Client: What is the target, and where does the binder sit?

Consultant: It is a response regulator from Desulfomonile tiedjei, possibly just one domain of a protein with CheY-like receiver, AAA-type ATPase and DNA-binding domains. The site lies among the helices and loops near the C-terminal end of this sequence.

Client: The target sequence is: MDDQSILEHKRLLVVDDEADVLDIIKEQFPNTIVITGQTFETALELIENENFDLAILDIMGVNGFELLKSCRARHLPAAMLTARAINVESINEAIREGAVSFLPKEELGRLPELVAEILTELEQGRTHWAKLFERFGSYFKNKLGITWKNLEKPQYPGYY

The starting design, a two-helix minibinder, is: PTQEEIEEELVQGFSNMYDRMLQSVYDEVDEKGLSEEEGEALYDKRWDEMMEEFNRFADEVENQ

Structure prediction before any mutation:
Amino acid sequence: MDDQSILEHKRLLVVDDEADVLDIIKEQFPNTIVITGQTFETALELIENENFDLAILDIMGVNGFELLKSCRARHLPAAMLTARAINVESINEAIREGAVSFLPKEELGRLPELVAEILTELEQGRTHWAKLFERFGSYFKNKLGITWKNLEKPQYPGYY
Amino acid sequence: PTQEEIEEELVQGFSNMYDRMLQSVYDEVDEKGLSEEEGEALYDKRWDEMMEEFNRFADEVENQ
Repeated sequence: MDDQSILEHKRLLVVDDEADVLDIIKEQFPNTIVITGQTFETALELIENENFDLAILDIMGVNGFELLKSCRARHLPAAMLTARAINVESINEAIREGAVSFLPKEELGRLPELVAEILTELEQGRTHWAKLFERFGSYFKNKLGITWKNLEKPQYPGYY
Repeated sequence: PTQEEIEEELVQGFSNMYDRMLQSVYDEVDEKGLSEEEGEALYDKRWDEMMEEFNRFADEVENQ
């Protein structure tokens, strides 16, 4: 049995202003409840009024870092997702604000595998940051100049 | 050892040290019934101690 059985019966919030991205993501999770939001205001209302196991937040078009602050206030684990050029400052902002992972949109085809990994780490009381660098270290180093030496301290995972 | 082999050892060492540090925090929180705030403070302290240990390990690996 692979790691993706953890996805069954989970509720995911996915926030992105691009409807085709949301459609692609929903199609990848046939046994998971995926709730989507296309705007900051819709997403904020969902965060405040519903329960989720993980939120996946686009950074730019929906003001994702502000949504991350709201997720943290609700003890909702959140990962950031972006197609934009990213740098050490944005990754470290995600860490400081309590994101549990940071995912490039280039990897959307592997999203169920990545989400399952995030949820598995959370069940063990960890965020995904160490595993992220094991999995994407070459991508971060070669394209962004980012290694584990550039990362700030992850937030205390005992809140999740 | 190649530069790639050095980096792999550093990543694995960091991951192992972090897992051990975090488990030690959770174990103490459970054993002593620490509050969430006390657990966070313990985590912050153990992170600093782990980073000192890791930096010594990294120096040894890089200076072989």

What kind of evidence do we have?

Consultant: Every structure and outcome here is computed, and none has been tested experimentally.

Client: What does Y43T do in the binder's second helix?

Consultant: It is predicted to weaken binding. Y43 lies along the target's K153 to P157 and hydrogen-bonds to the P154 backbone. With threonine, probably too short to cover that stretch, no reliable pose emerges. The starting sequence remains the working design.

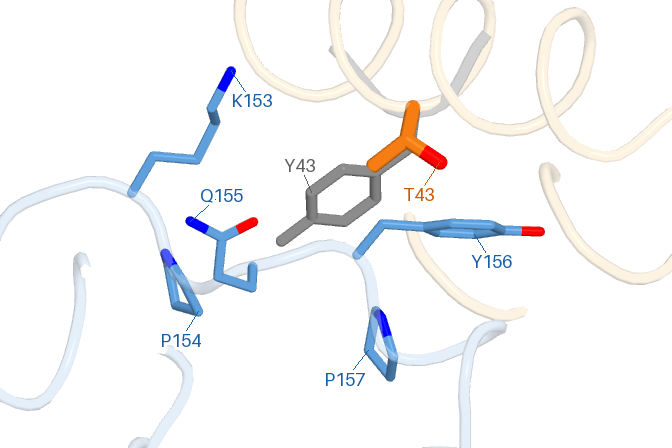
Y43T laid onto the earlier pose beside target K153 to P157, with the old side chain gray, the new one orange and target residues blue. In every panel, a dashed line is a polar contact in that particular model; a bond that most other predictions lack is treated as absent in the text.

Client: And V11W, in the first helix?

Consultant: The prediction is stronger binding, so this becomes the working design. Valine only grazes the target's E134 and W148, whereas tryptophan rests against F133, G137, T147, W148 and L151, apparently filling a largely hydrophobic patch. Binder Q12 also gains a hydrogen bond to target E134, while binder E62 loses its salt bridge with K149.

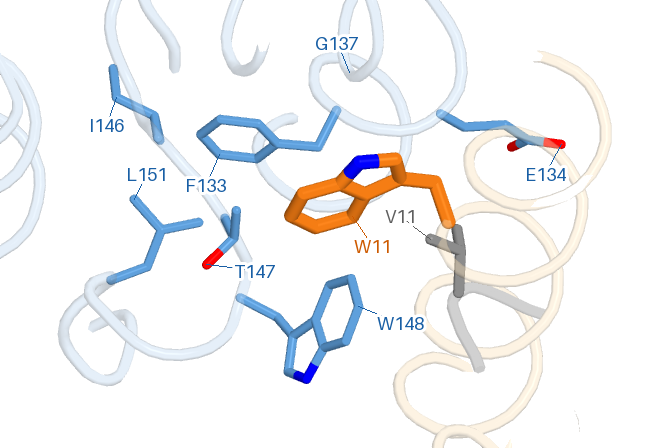
V11W with target F133, G137, T147, W148 and L151.

Client: How does Y43F fare?

Consultant: Predicted binding weakens, so Y43 stays. Phenylalanine still meets the target's K153, Q155 and Y156, but loses the backbone hydrogen bond and its contact with P154 and P157. The hydroxyl seems to hold the ring in place.

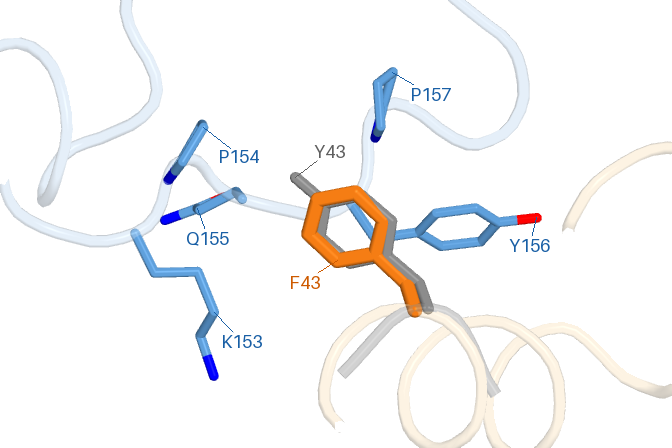
Y43F with target K153 to P157.

Client: What about A58M, in the second helix?

Consultant: It leaves predicted binding about the same and is not kept. Methionine leans on the target's W148 as alanine does. The salt bridge from binder E62 to target K149 returns, without evident benefit.

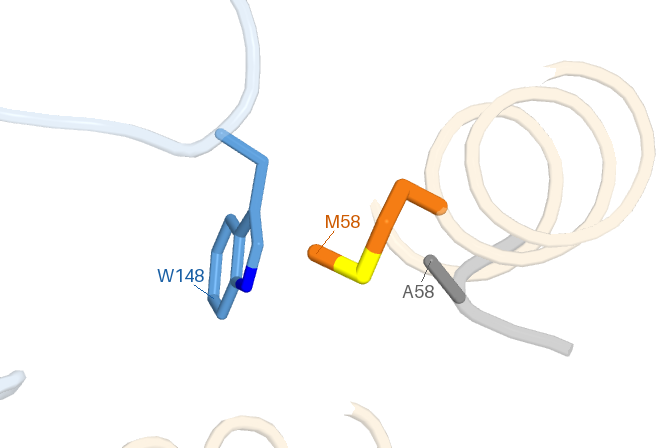
A58M with target W148.

Client: And E62Q, near the binder's C-terminus?

Consultant: No real change in binding is predicted, so E62 remains. Glutamate skims the target's W148 and K149, and glutamine skims only W148. A charge this peripheral appears to matter little.

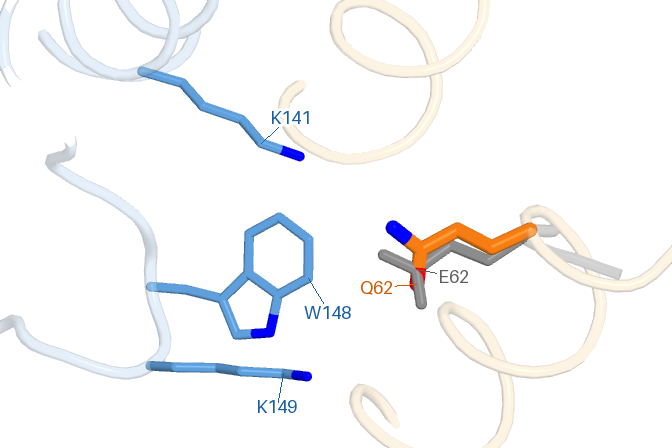
E62Q with target K141, W148 and K149.

Client: What happens with E7W, early in the first helix?

Consultant: Predicted binding holds level, and E7 stays. Tryptophan gives up a salt bridge with the target's K141 but lies against K141, T147 and W148. Hydrogen bonds also form from binder W11 to the target's G137 backbone and from binder N55 to W148. Gains and losses may cancel.

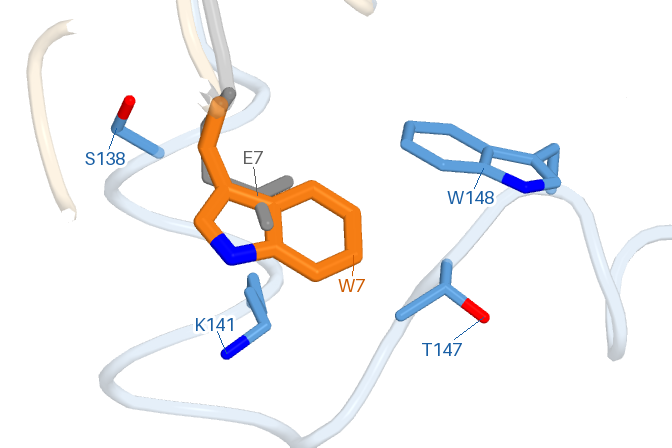
E7W with target K141, T147 and W148.

Client: How about W11F?

Consultant: That mutation is predicted to weaken binding, so W11 is retained. Phenylalanine keeps the target's F133 and G137 but loses T147, W148 and L151. The smaller ring seems unable to span the patch.

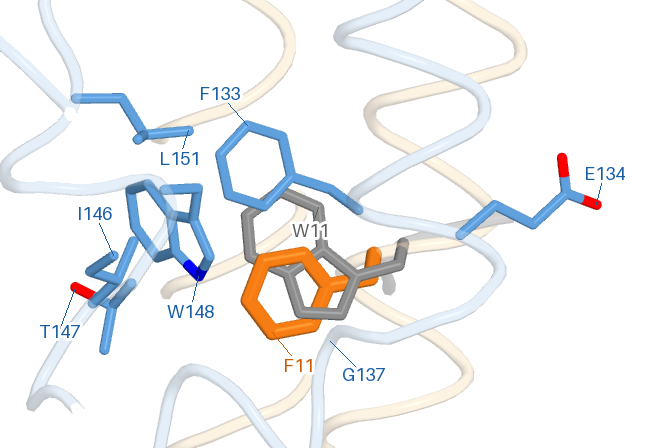
W11F with target F133, G137, T147, W148 and L151.

Client: What does A58V do?

Consultant: Binding is expected to stay much as it is, and A58 remains. Valine touches the target's W148 just as alanine and methionine do, so extra bulk seems to add nothing.

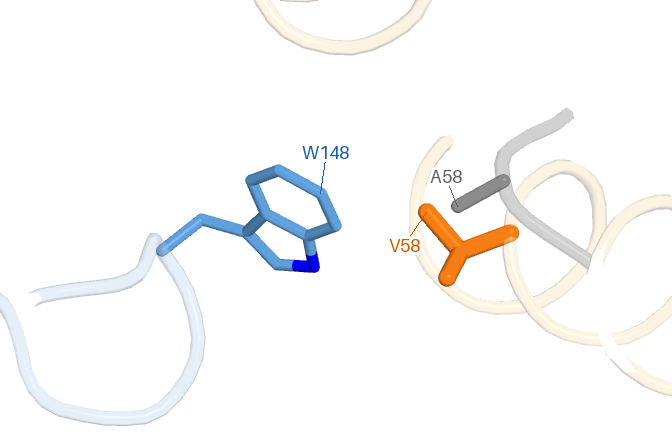
A58V with target W148.

Client: And S15K, in the first helix?

Consultant: It is predicted to strengthen binding and joins the working design. Serine contacts the target's A130 and hydrogen-bonds to E134. Lysine lies along A130, K131 and E134 and forms a salt bridge with E121, which plausibly outweighs having the positive R126 nearby.

Elsewhere, binder F14 gains contact with target A130, and the binder's E4 backbone hydrogen-bonds to S138. Binder Q12, D19 and E36 lose their links to target E134, K131 and Y159, respectively.

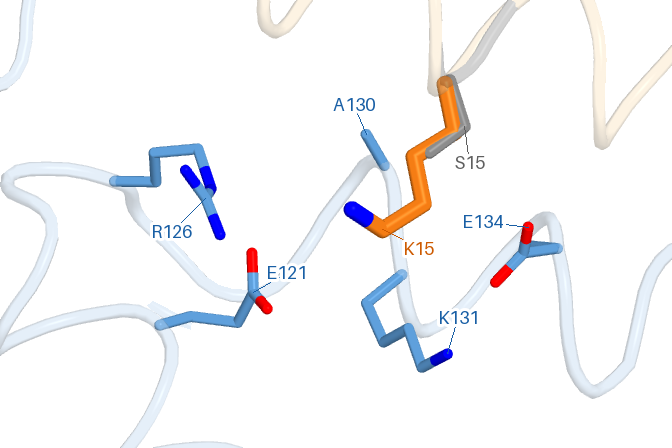
S15K with target E121, R126, A130, K131 and E134.

Client: What about W11R?

Consultant: Weaker binding is predicted, and the working design keeps W11. Arginine meets the target's E134 and G137 but abandons F133, T147, W148 and L151. Other contacts shift both ways, but a flexible, charged side chain is probably a poor substitute for a broad ring here.

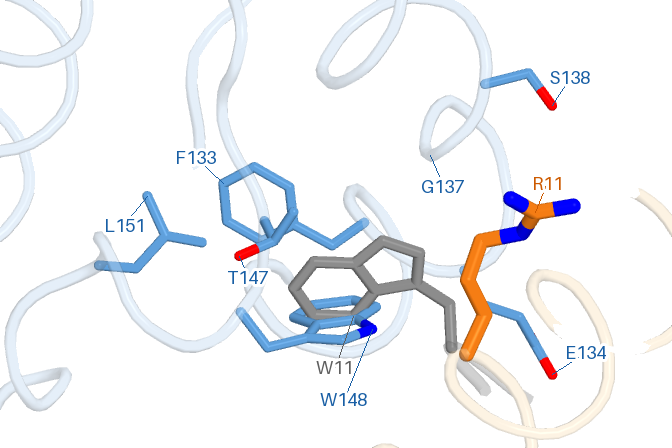
W11R with target F133, E134, G137, T147, W148 and L151.

Client: How does N55S fare, in the second helix?

Consultant: Predicted binding strengthens, and S55 is carried forward. Both residues only brush the target's W148, so their own contacts don't explain it. Binder M51 now settles against W148, perhaps because serine leaves more room.

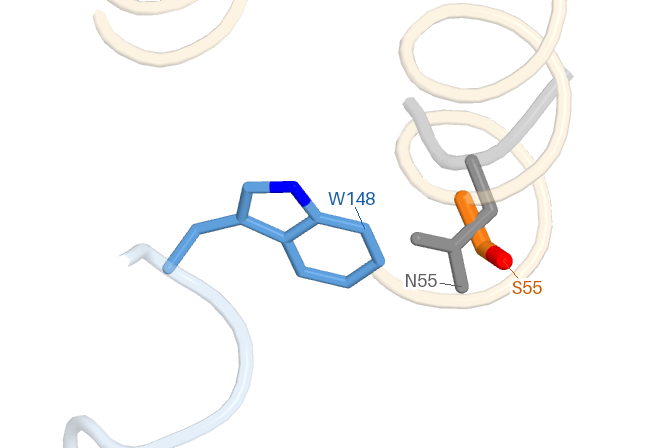
N55S with target W148.

Client: And Q12M?

Consultant: It makes little difference to predicted binding and is set aside. In the working design, Q12 again hydrogen-bonds to the target's E134, which methionine merely grazes. That bond looks dispensable.

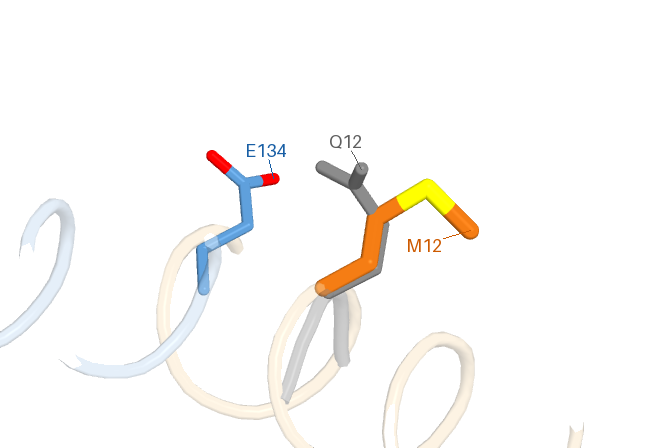
Q12M with target E134.

Client: What does D44N do, in the second helix?

Consultant: Modelled binding is essentially unchanged, so D44 stays. Its salt bridge with the target's K153 becomes a hydrogen bond, suggesting that a neutral polar partner suffices.

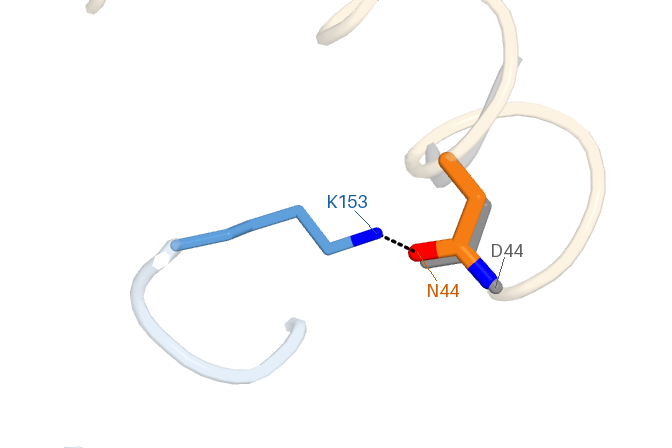
D44N with target K153.

Client: What about W11L together with W47F?

Consultant: The pair is predicted to weaken binding greatly, and neither mutation is kept. W11 covers the target's F133, G137, W148 and L151, while W47 rests on K153 and P154. With both made smaller, the binder has no dependable pose. Lost surface is a likely cause, but the blame cannot be divided.

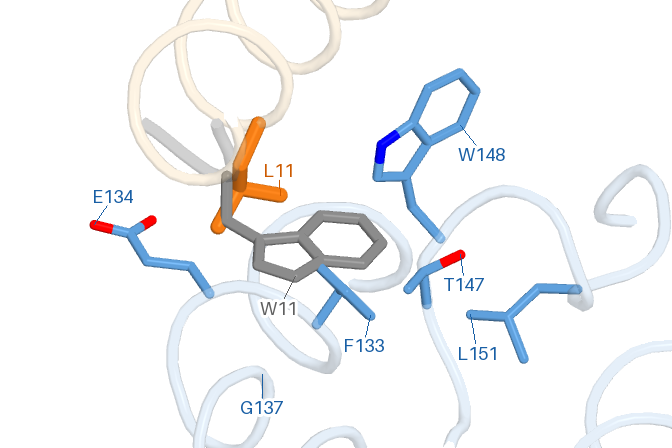
W11L with target F133, G137, W148 and L151.

Client: And Q12M with E52A?

Consultant: Predicted binding is about level, so the working design stands. Methionine again gives up the hydrogen bond to the target's E134, and binder position 52 makes no lasting contact with either side chain. Contacts around target Y156 to Y159 reshuffle without apparent net gain.

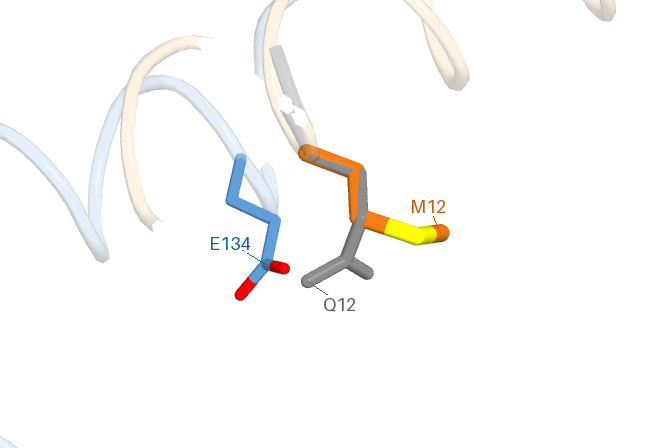
Q12M with target E134.

Client: How about R20L with E36Y?

Consultant: Together they are predicted to strengthen binding, and both enter the working design. Binder position 20 stays off the interface. At 36, glutamate skims the target's Y156, G158 and Y159, while tyrosine nestles against them, as might suit an aromatic surface. Binder Y26 and Y43 gain contact with target G158 and P157, respectively, and binder L22 loses Y156. The contacts point to E36Y, but neither mutation is tested alone.

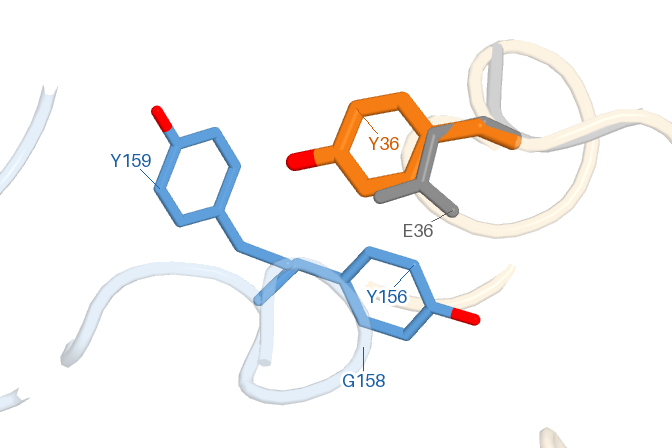
E36Y with target Y156, G158 and Y159.

Client: And L10Y, in the first helix?

Consultant: It is predicted to weaken binding, so L10 remains. Leucine by now only brushes the target's W148. Tyrosine presses against it, but binder M51 loses its own contact there, so the ring may be displacing a more useful interaction.

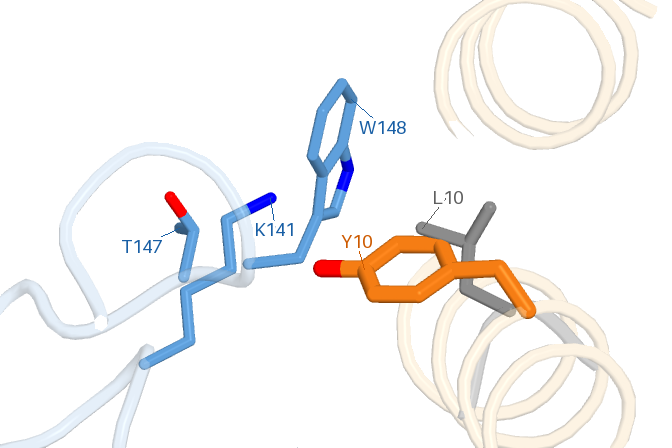
L10Y with target K141, T147 and W148.

Client: Which design is best overall?

Consultant: The one with V11W, S15K, R20L, E36Y and N55S. It is predicted to bind far more strongly than the starting design, with a confidently modelled interface.

Its sequence is: PTQEEIEEELWQGFKNMYDLMLQSVYDEVDEKGLSYEEGEALYDKRWDEMMEEFSRFADEVENQ

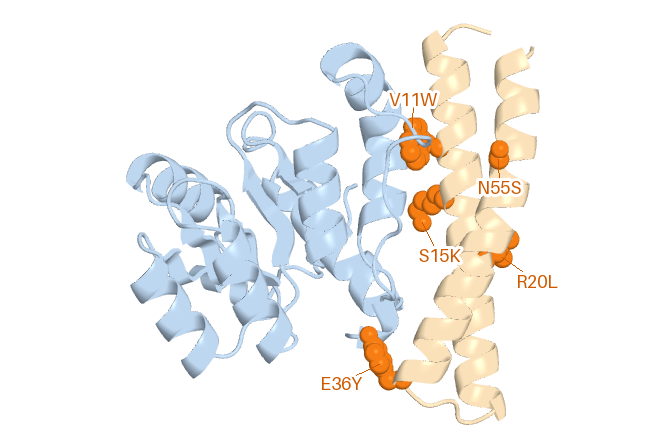
The final complex, with the target pale blue, the binder pale orange and side chains that differ from the start as orange spheres.

Client: What does this target want from a binder?

Consultant: The predictions favor aromatic anchors in two places. Tryptophan at binder position 11 spans the patch around target F133, W148 and L151, where valine, phenylalanine and arginine do less well. Tyrosine at 43 covers target K153 to P157 and hydrogen-bonds to the backbone. Binder W47, Y26 and Y36 extend the aromatic contact along that stretch to Y159, though their individual worth is untested.

They also favor lysine at binder position 15, within reach of target E121, and a small serine at 55, with binder M51, F54 and A58 gathered around target W148. Binder positions 7, 12, 44, 58 and 62 tolerate the substitutions tried. They argue against shrinking the anchors, removing the Y43 hydroxyl, putting a positive charge at 11, or crowding target W148 with tyrosine at 10.